The surface that this nanobody covers on its target, the protein component of bacterial ribonuclease P, is formed mainly by helices, with the target's N-terminal segment at one edge. It mixes charged and polar side chains with exposed hydrophobic ones. All structures and binding outcomes described here are computed predictions, not measurements.

Target sequence: MDETFSLPERIRKKKEFDHLYKKGKRYRGKYFNLIYLSSASSFSRMAVVVSKKVGSAVKRNKIKRWIRTLFRRNKHLFKNPFDIIIIVKKEILEASWLKLQDDYCAAVESISKNNSSQ

Starting nanobody sequence: QVQLVESGGGLVQAGGSLRLSCAASGSVSSIYKMGWYRQAPGKERELVAAILVRRGNTYYADSVKGRFTISRDNAKNTVYLQMNSLKPEDTAVYYCAADLSTSPTEYWGQGTQVTVSS

Modelled complex:
């Protein structure tokens, strides 16, 4: 059974988005950027943003499903809970699933190291 | 397609050891990550340990760190979970799972029962 991505794990409120955009740390990746902060929750939360410039509605929905799958399956890589906005770049259209998995896991490990060592 | 067959479960006294095996067959070259999950009655399935097949990186749940070791025999496409210093709290059905490198597909084994008596 796949792990779930439930309502409490979603960042939905405008105030939460605004807070992250204003105060969040940044990670720049090949296929996506992250905006992140340590979460007040006992679990990580996520939002995925795919602009219309990336592609058609069908392509954007597929990309959202990919990113949500990566979040669900890799929650264990977070050494502490994070609130994360994942901003997808158009380069993702050229990504293999393998490359996307590797880059996602590397990103999560990177933000965990930067936060835990301070 | 990938098939996963678990073995090695059983009844053991607290403080004892068991070794679980998960043999993978089929399109095994496409496996990205293998892991062990467990589910106790009335509880949600939780990740116990995972290994990235090519990179060799491992992960352990906090509750099993120092007691359980995940390893892989690449030649046999088999993943092992060495479980030492077993506690009654480790009683669960243990499932093997594999994530693919080629697509978001995930495969699961049938599960093997581990029962730890006090």
């Amino acid at each position: 059974m796949d792990e779930t991505f439930s309502l409490p794990e979603r960042i939905r409120k405008k105030k939460e988005f605004d807070h992250l955009y204003k105060k969040g740390k940044r990670y720049r990746g090949k296929y996506f950027n992250l905006i992140y902060l340590s979460s007040a929750s006992s679990f990580s939360r996520m939002a995925v943003v795919v602009s219309k410039k990336v592609g058609s509605a069908v392509k954007r929905n597929k990309i959202k499903r990919w990113i949500r799958t990566l979040f669900r399956r890799n929650k264990h890589l977070f050494k502490n809970p994070f609130d994360i906005i994942i901003i997808v770049k158009k380069e993702i259209l050229e990504a293999s699933w393998l490359k996307l998995q590797d880059d996602y896991c590397a990103a999560v490990e990177s933000i965990s190291k930067n936060n835990s060592s301070q | 397609q990938v098939q996963l067959v678990e073995s090695g479960g059983g009844l053991v006294q607290a403080g004892g050891s068991l070794r679980l095996s998960c043999a993978a067959s089929g399109s095994v070259s496409s496996i990205y990550k293998m892991g062990w999950y467990r589910q106790a009655p009335g509880k949600e399935r939780e990740l116990v340990a995972a290994i990235l097949v090519r990179r060799g990186n491992t992960y352990y749940a906090d509750s099993v760190k120092g007691r359980f070791t995940i390893s892989r025999d690449n030649a046999k496409n088999t993943v092992y979970l060495q479980m030492n210093s077993l506690k009654p709290e480790d009683t669960a059905v243990y499932y093997c799972a594999a994530d693919l490198s080629t697509s978001p597909t995930e495969y699961w084994g049938q599960g093997t029962q581990v029962t730890v008596s006090s």

Residues are numbered sequentially along each chain, not by an antibody scheme. Each mutant is made from, and compared with, the best design so far, and a change is carried forward only where stated.

D99G removes a CDR3 aspartate that forms a salt bridge with target R73. The change is predicted to be strongly deleterious. The mutant cannot be placed reliably on the target, probably because the charge pair is lost and glycine loosens the loop.

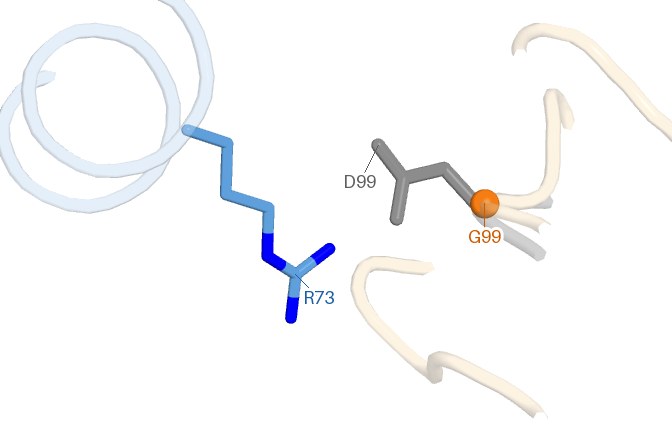
D99G near target R73, with the old side chain in gray, the new one in orange and the target's residues in blue. Only one of the repeated predictions is pictured each time, with dashes for its possible hydrogen bonds; some don't hold up in repeat predictions, and the text doesn't count them.

In CDR1, Y32H replaces a tyrosine that rests against target L98, Q101 and D102 and hydrogen bonds to D102. By the model, this mutant is less likely to bind. Its position on the target is uncertain; the smaller ring may neither cover the helix as well nor reach D102.

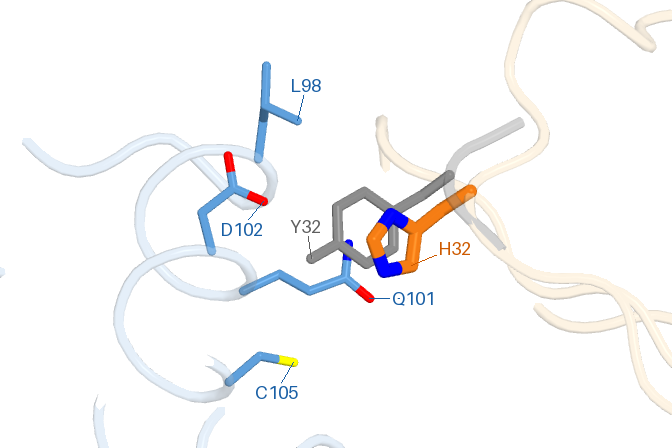
Y32H with target L98, Q101, D102 and C105.

P104N alters a CDR3 proline that lies against target W97 and hydrogen bonds through its backbone to target R73. The predicted effect is strongly deleterious. No dependable binding arrangement emerges, which suggests that proline supplies both a nonpolar partner for the tryptophan and a useful backbone constraint.

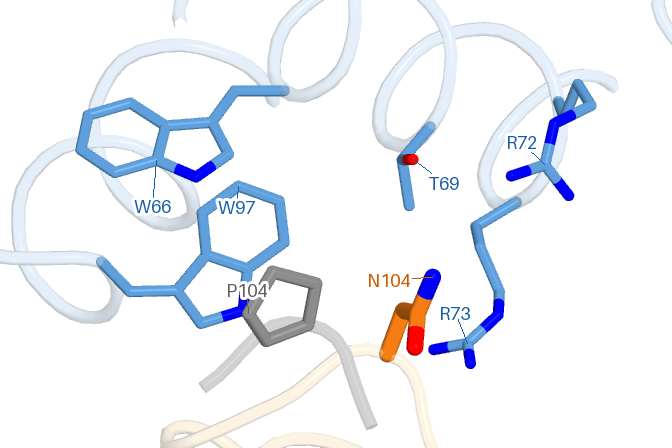
P104N with target W66, T69, R72, R73 and W97.

Y59Q puts glutamine in place of a CDR2 tyrosine that contacts target H76. The model finds the mutant far less likely to bind. It settles on no clear orientation, perhaps because a flexible amide is a poor substitute for a flat ring beside the histidine.

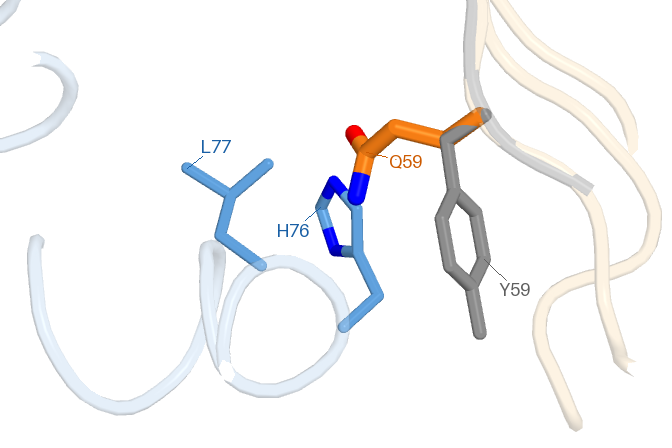
Y59Q laid onto the earlier design's pose, with target H76 and L77.

M34V changes a CDR1 methionine that has no consistent contact with the target. It is predicted to be beneficial and is carried forward. Valine makes no steady contact either, but binder R45 now meets target D2 in a salt bridge, while binder L100 loses a backbone hydrogen bond to target Q101. This position usually faces the nanobody core, so the effect may be an indirect adjustment of the loops.

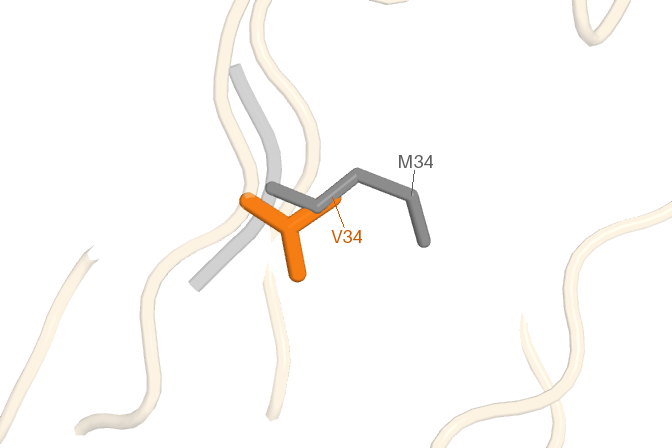
M34V, with no target residue close enough to be drawn.

Y32Q exchanges the CDR1 tyrosine, here touching target L98 and Q101 and hydrogen bonded to D102, for glutamine. The prediction is strongly deleterious. The complex becomes poorly defined, suggesting that a hydrogen-bonding group without the ring is insufficient.

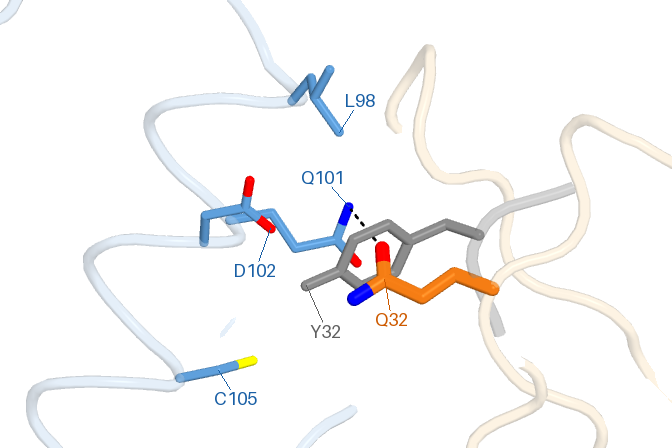
Y32Q beside target L98, Q101, D102 and C105.

K33E reverses the charge of a CDR1 lysine that touches target H76 and hydrogen bonds to target N74 and the R73 backbone. Binding becomes far less likely, by the model. No trustworthy placement is found; a plausible cause is that glutamate cannot donate a hydrogen bond to a backbone carbonyl as lysine can.

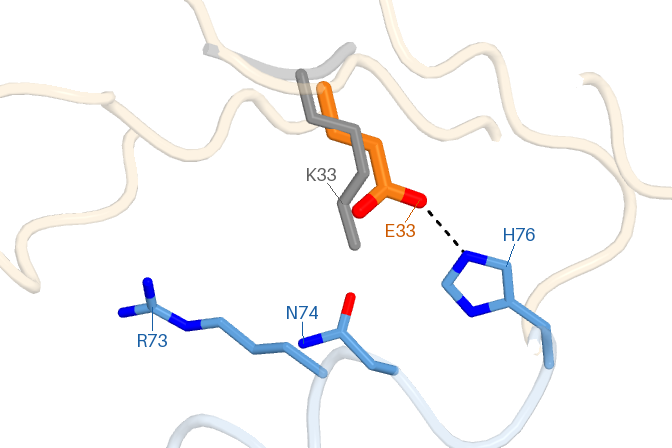
K33E with target R73, N74 and H76.

E106Q neutralizes a CDR3 glutamate that lies along target R73 and forms a salt bridge with it, while also sitting near target E3. This change is predicted to be beneficial and joins M34V in the best design so far. Glutamine keeps the R73 contact without the salt bridge, so relief of repulsion from the acidic N-terminus may outweigh that pairing. Elsewhere, binder L100 regains its bond to target Q101, binder R45 leaves target D2, and binder E44 comes near that like-charged residue.

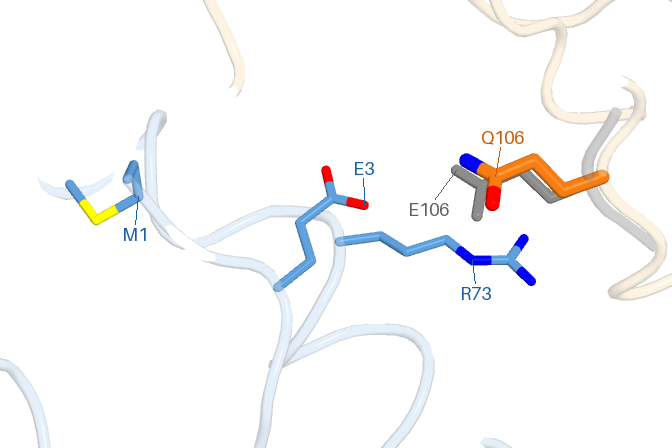
E106Q with target M1, E3 and R73.

Y59N substitutes a short amide for the tyrosine lying against target H76. The mutant is less likely to bind, by the model. Asparagine still touches H76, but presumably offers it less surface than the aromatic ring does.

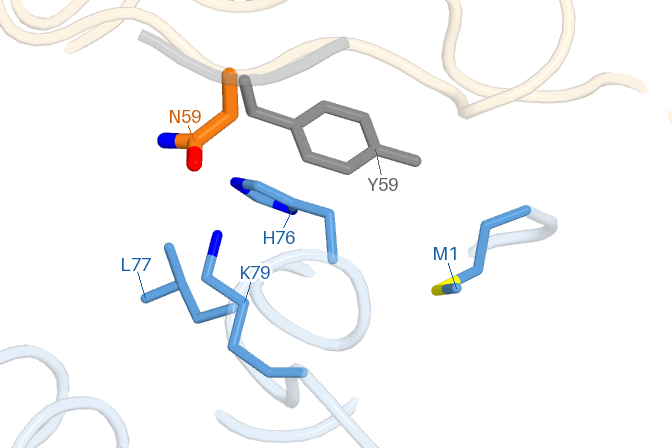
Y59N with target M1, H76, L77 and K79.

In CDR2, N57Y replaces an asparagine that hydrogen bonds to target E109. The model rates this mutant more likely to bind, and the change is kept alongside M34V/E106Q. Tyrosine gives up E109, instead contacting target L77 and hydrogen bonding to the H76 backbone. Nearby, binder R55 gains a salt bridge to target D102, a hydrogen bond to its backbone and contact with C105. Both the hydrophobic contact and the better seated arginine may contribute.

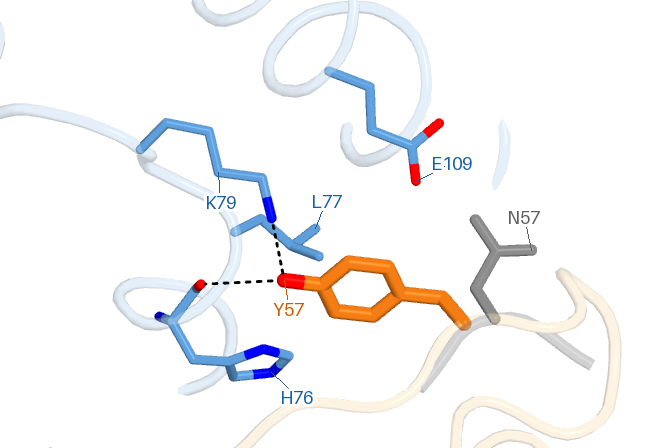
N57Y with target H76, L77, K79 and E109.

Y59Q is now made in the M34V/N57Y/E106Q background, where the tyrosine still rests on target H76. It is again predicted to be strongly deleterious. Glutamine touches target H76 and L77, and both it and binder K33 gain hydrogen bonds to target N74. However, binder L47 loses its backbone pairing with target M1, and binder R55 loses target C105 and E109. The ring may help set the orientation of the wider interface.

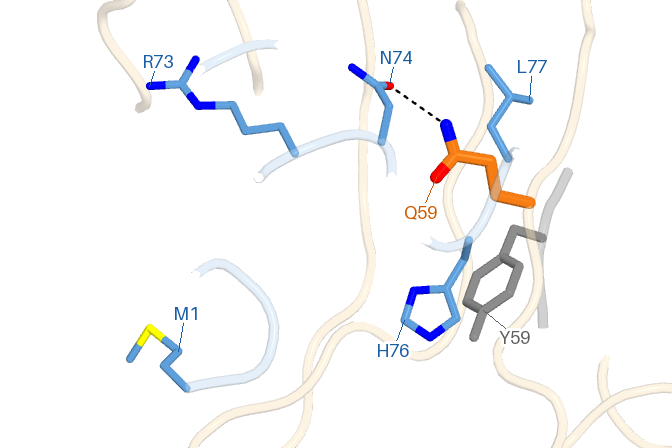
Y59Q with target M1, R73, N74, H76 and L77.

Q106Y introduces an aromatic ring where glutamine contacts target R73. The change is predicted to be deleterious. Tyrosine touches the same arginine, and the contacts do not explain the difference.

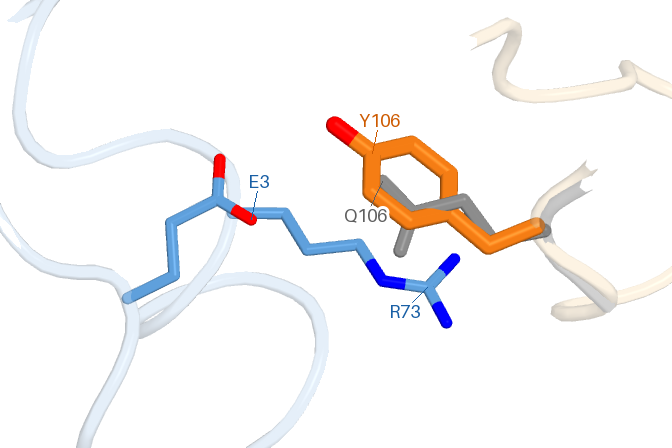
Q106Y with target E3 and R73.

K33R swaps one positive side chain for another, at a lysine now hydrogen bonded to target H76 and the R73 backbone. By the model, binding is less likely. Arginine retains the backbone bond and adds a salt bridge to target E3, but touches H76 without hydrogen bonding to it. The compact amine of lysine may suit this site better than a broad guanidinium group.

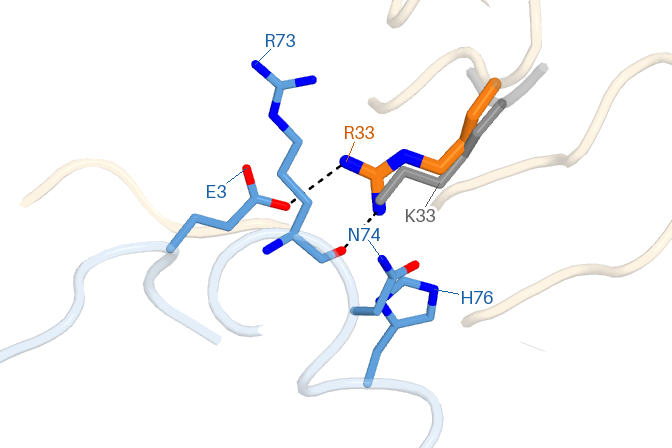
K33R with target E3, R73, N74 and H76.

R55G removes a CDR2 arginine that forms salt bridges with target D102 and E109, hydrogen bonds to the D102 backbone and lies across C105 and A106. The result is predicted to be strongly deleterious. Glycine has no lasting contact, and binder Y57 loses its bond to the target H76 backbone. A long cationic side chain appears well matched to acidic residues that flank a small nonpolar patch.

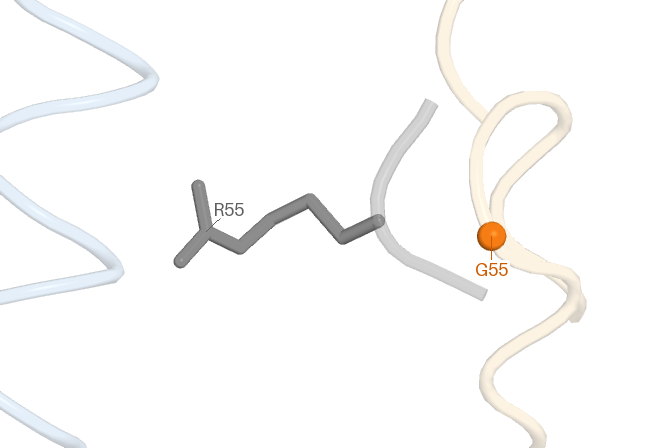
R55G, with the old binder laid onto the new pose and no target residue close enough to be drawn.

Y32F deletes only the hydroxyl of the tyrosine that covers target L98, Q101 and D102 and hydrogen bonds to D102. This mutant is less likely to bind, according to the model. Phenylalanine contacts target Q101 and C105, while binder R55 loses its hold on D102 and C105. The hydroxyl probably fixes the ring in a position compatible with that arginine.

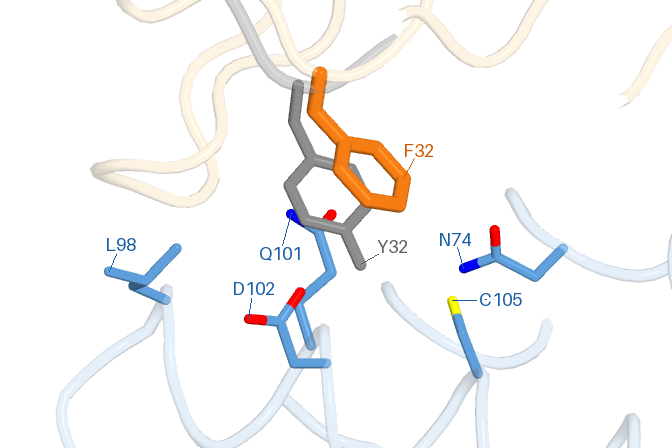
Y32F with target N74, L98, Q101, D102 and C105.

Y32N replaces the same tyrosine, on target L98, Q101 and D102, with a small polar residue. The model predicts a strongly deleterious effect. Asparagine makes only a hydrogen bond to target Q101, and binder R55 loses its bonds to D102. Both amides tried here cost more than either ring, albeit in differing backgrounds, which points to a need for aromatic surface.

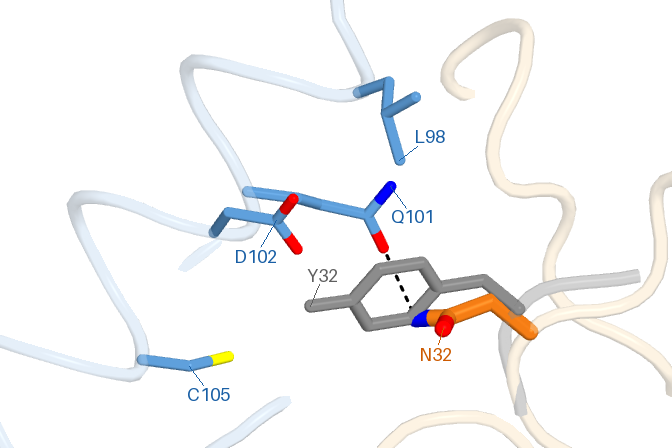
Y32N with target L98, Q101, D102 and C105.

L100A shortens a CDR3 leucine whose backbone hydrogen bonds to target W97 and Q101. The change is predicted to be roughly neutral, and leucine is retained. Alanine keeps the Q101 bond but not the one to W97, while binder S101 gains a backbone bond to Q101 and ceases to pack against target L98. This position seems to act chiefly through its main chain.

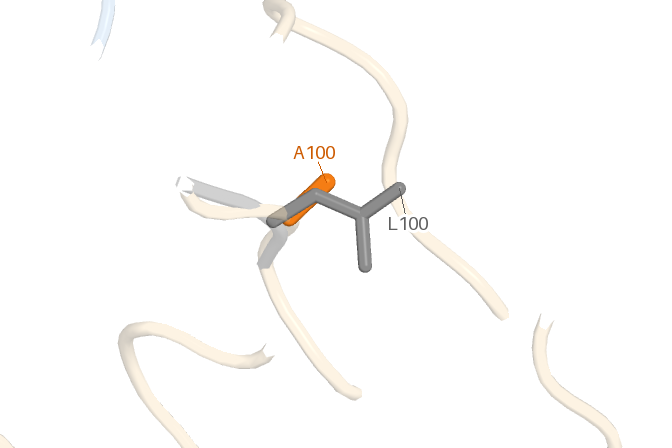
L100A, with no target residue near enough to be shown.

Y57T places threonine where tyrosine contacts target L77 and hydrogen bonds to the H76 backbone. The mutant is less likely to bind, by the model. Threonine bonds to target E109, as the original asparagine does, and binder R55 loses its bond to the D102 backbone. A small polar residue facing E109 appears to be worth less than a ring that reaches L77.

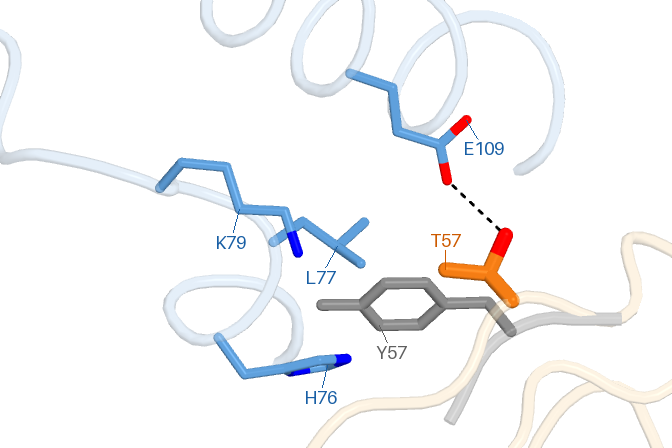
Y57T with target H76, L77, K79 and E109.

R55S exchanges the arginine spanning target D102, C105, A106 and E109 for serine. It is predicted to be deleterious. Serine makes no persistent contact, and binder Y57 again loses its bond to the H76 backbone. The penalty is smaller than with glycine, possibly because serine leaves the loop less flexible.

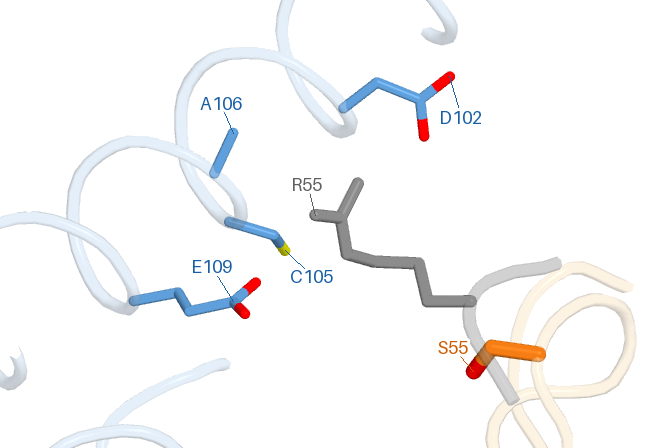
R55S with target D102, C105, A106 and E109.

The best design overall is M34V/N57Y/E106Q. By the model, it is far more likely to bind than the starting nanobody, and its interface is predicted with confidence.

Final sequence: QVQLVESGGGLVQAGGSLRLSCAASGSVSSIYKVGWYRQAPGKERELVAAILVRRGYTYYADSVKGRFTISRDNAKNTVYLQMNSLKPEDTAVYYCAADLSTSPTQYWGQGTQVTVSS

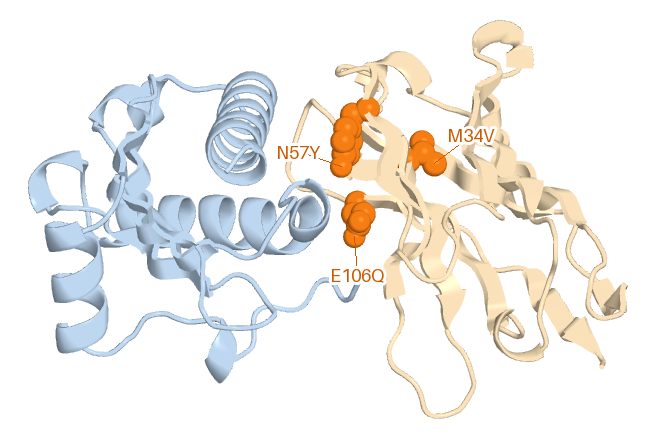
The whole final complex, with the target in pale blue, the binder in pale orange and the side chains that differ from the start as orange spheres.

Along the target helix running from W97 to E109, the predictions favor a tyrosine at binder position 32, with both its ring and its hydroxyl, and an arginine at 55 that bridges target D102 and E109. Around target H76 and L77, they favor tyrosines at binder positions 57 and 59, and lysine over arginine or glutamate at 33. Near target R73, they favor aspartate at binder position 99 and proline at 104, each tested against only one alternative, and a neutral glutamine over glutamate or tyrosine at 106. Valine is preferred to methionine at 34, apparently indirectly, and position 100 tolerates alanine. The changes to avoid, by these predictions, are trading the interface tyrosines for smaller polar residues, putting glycine at 55 or 99, and placing negative charge at 33 or 106.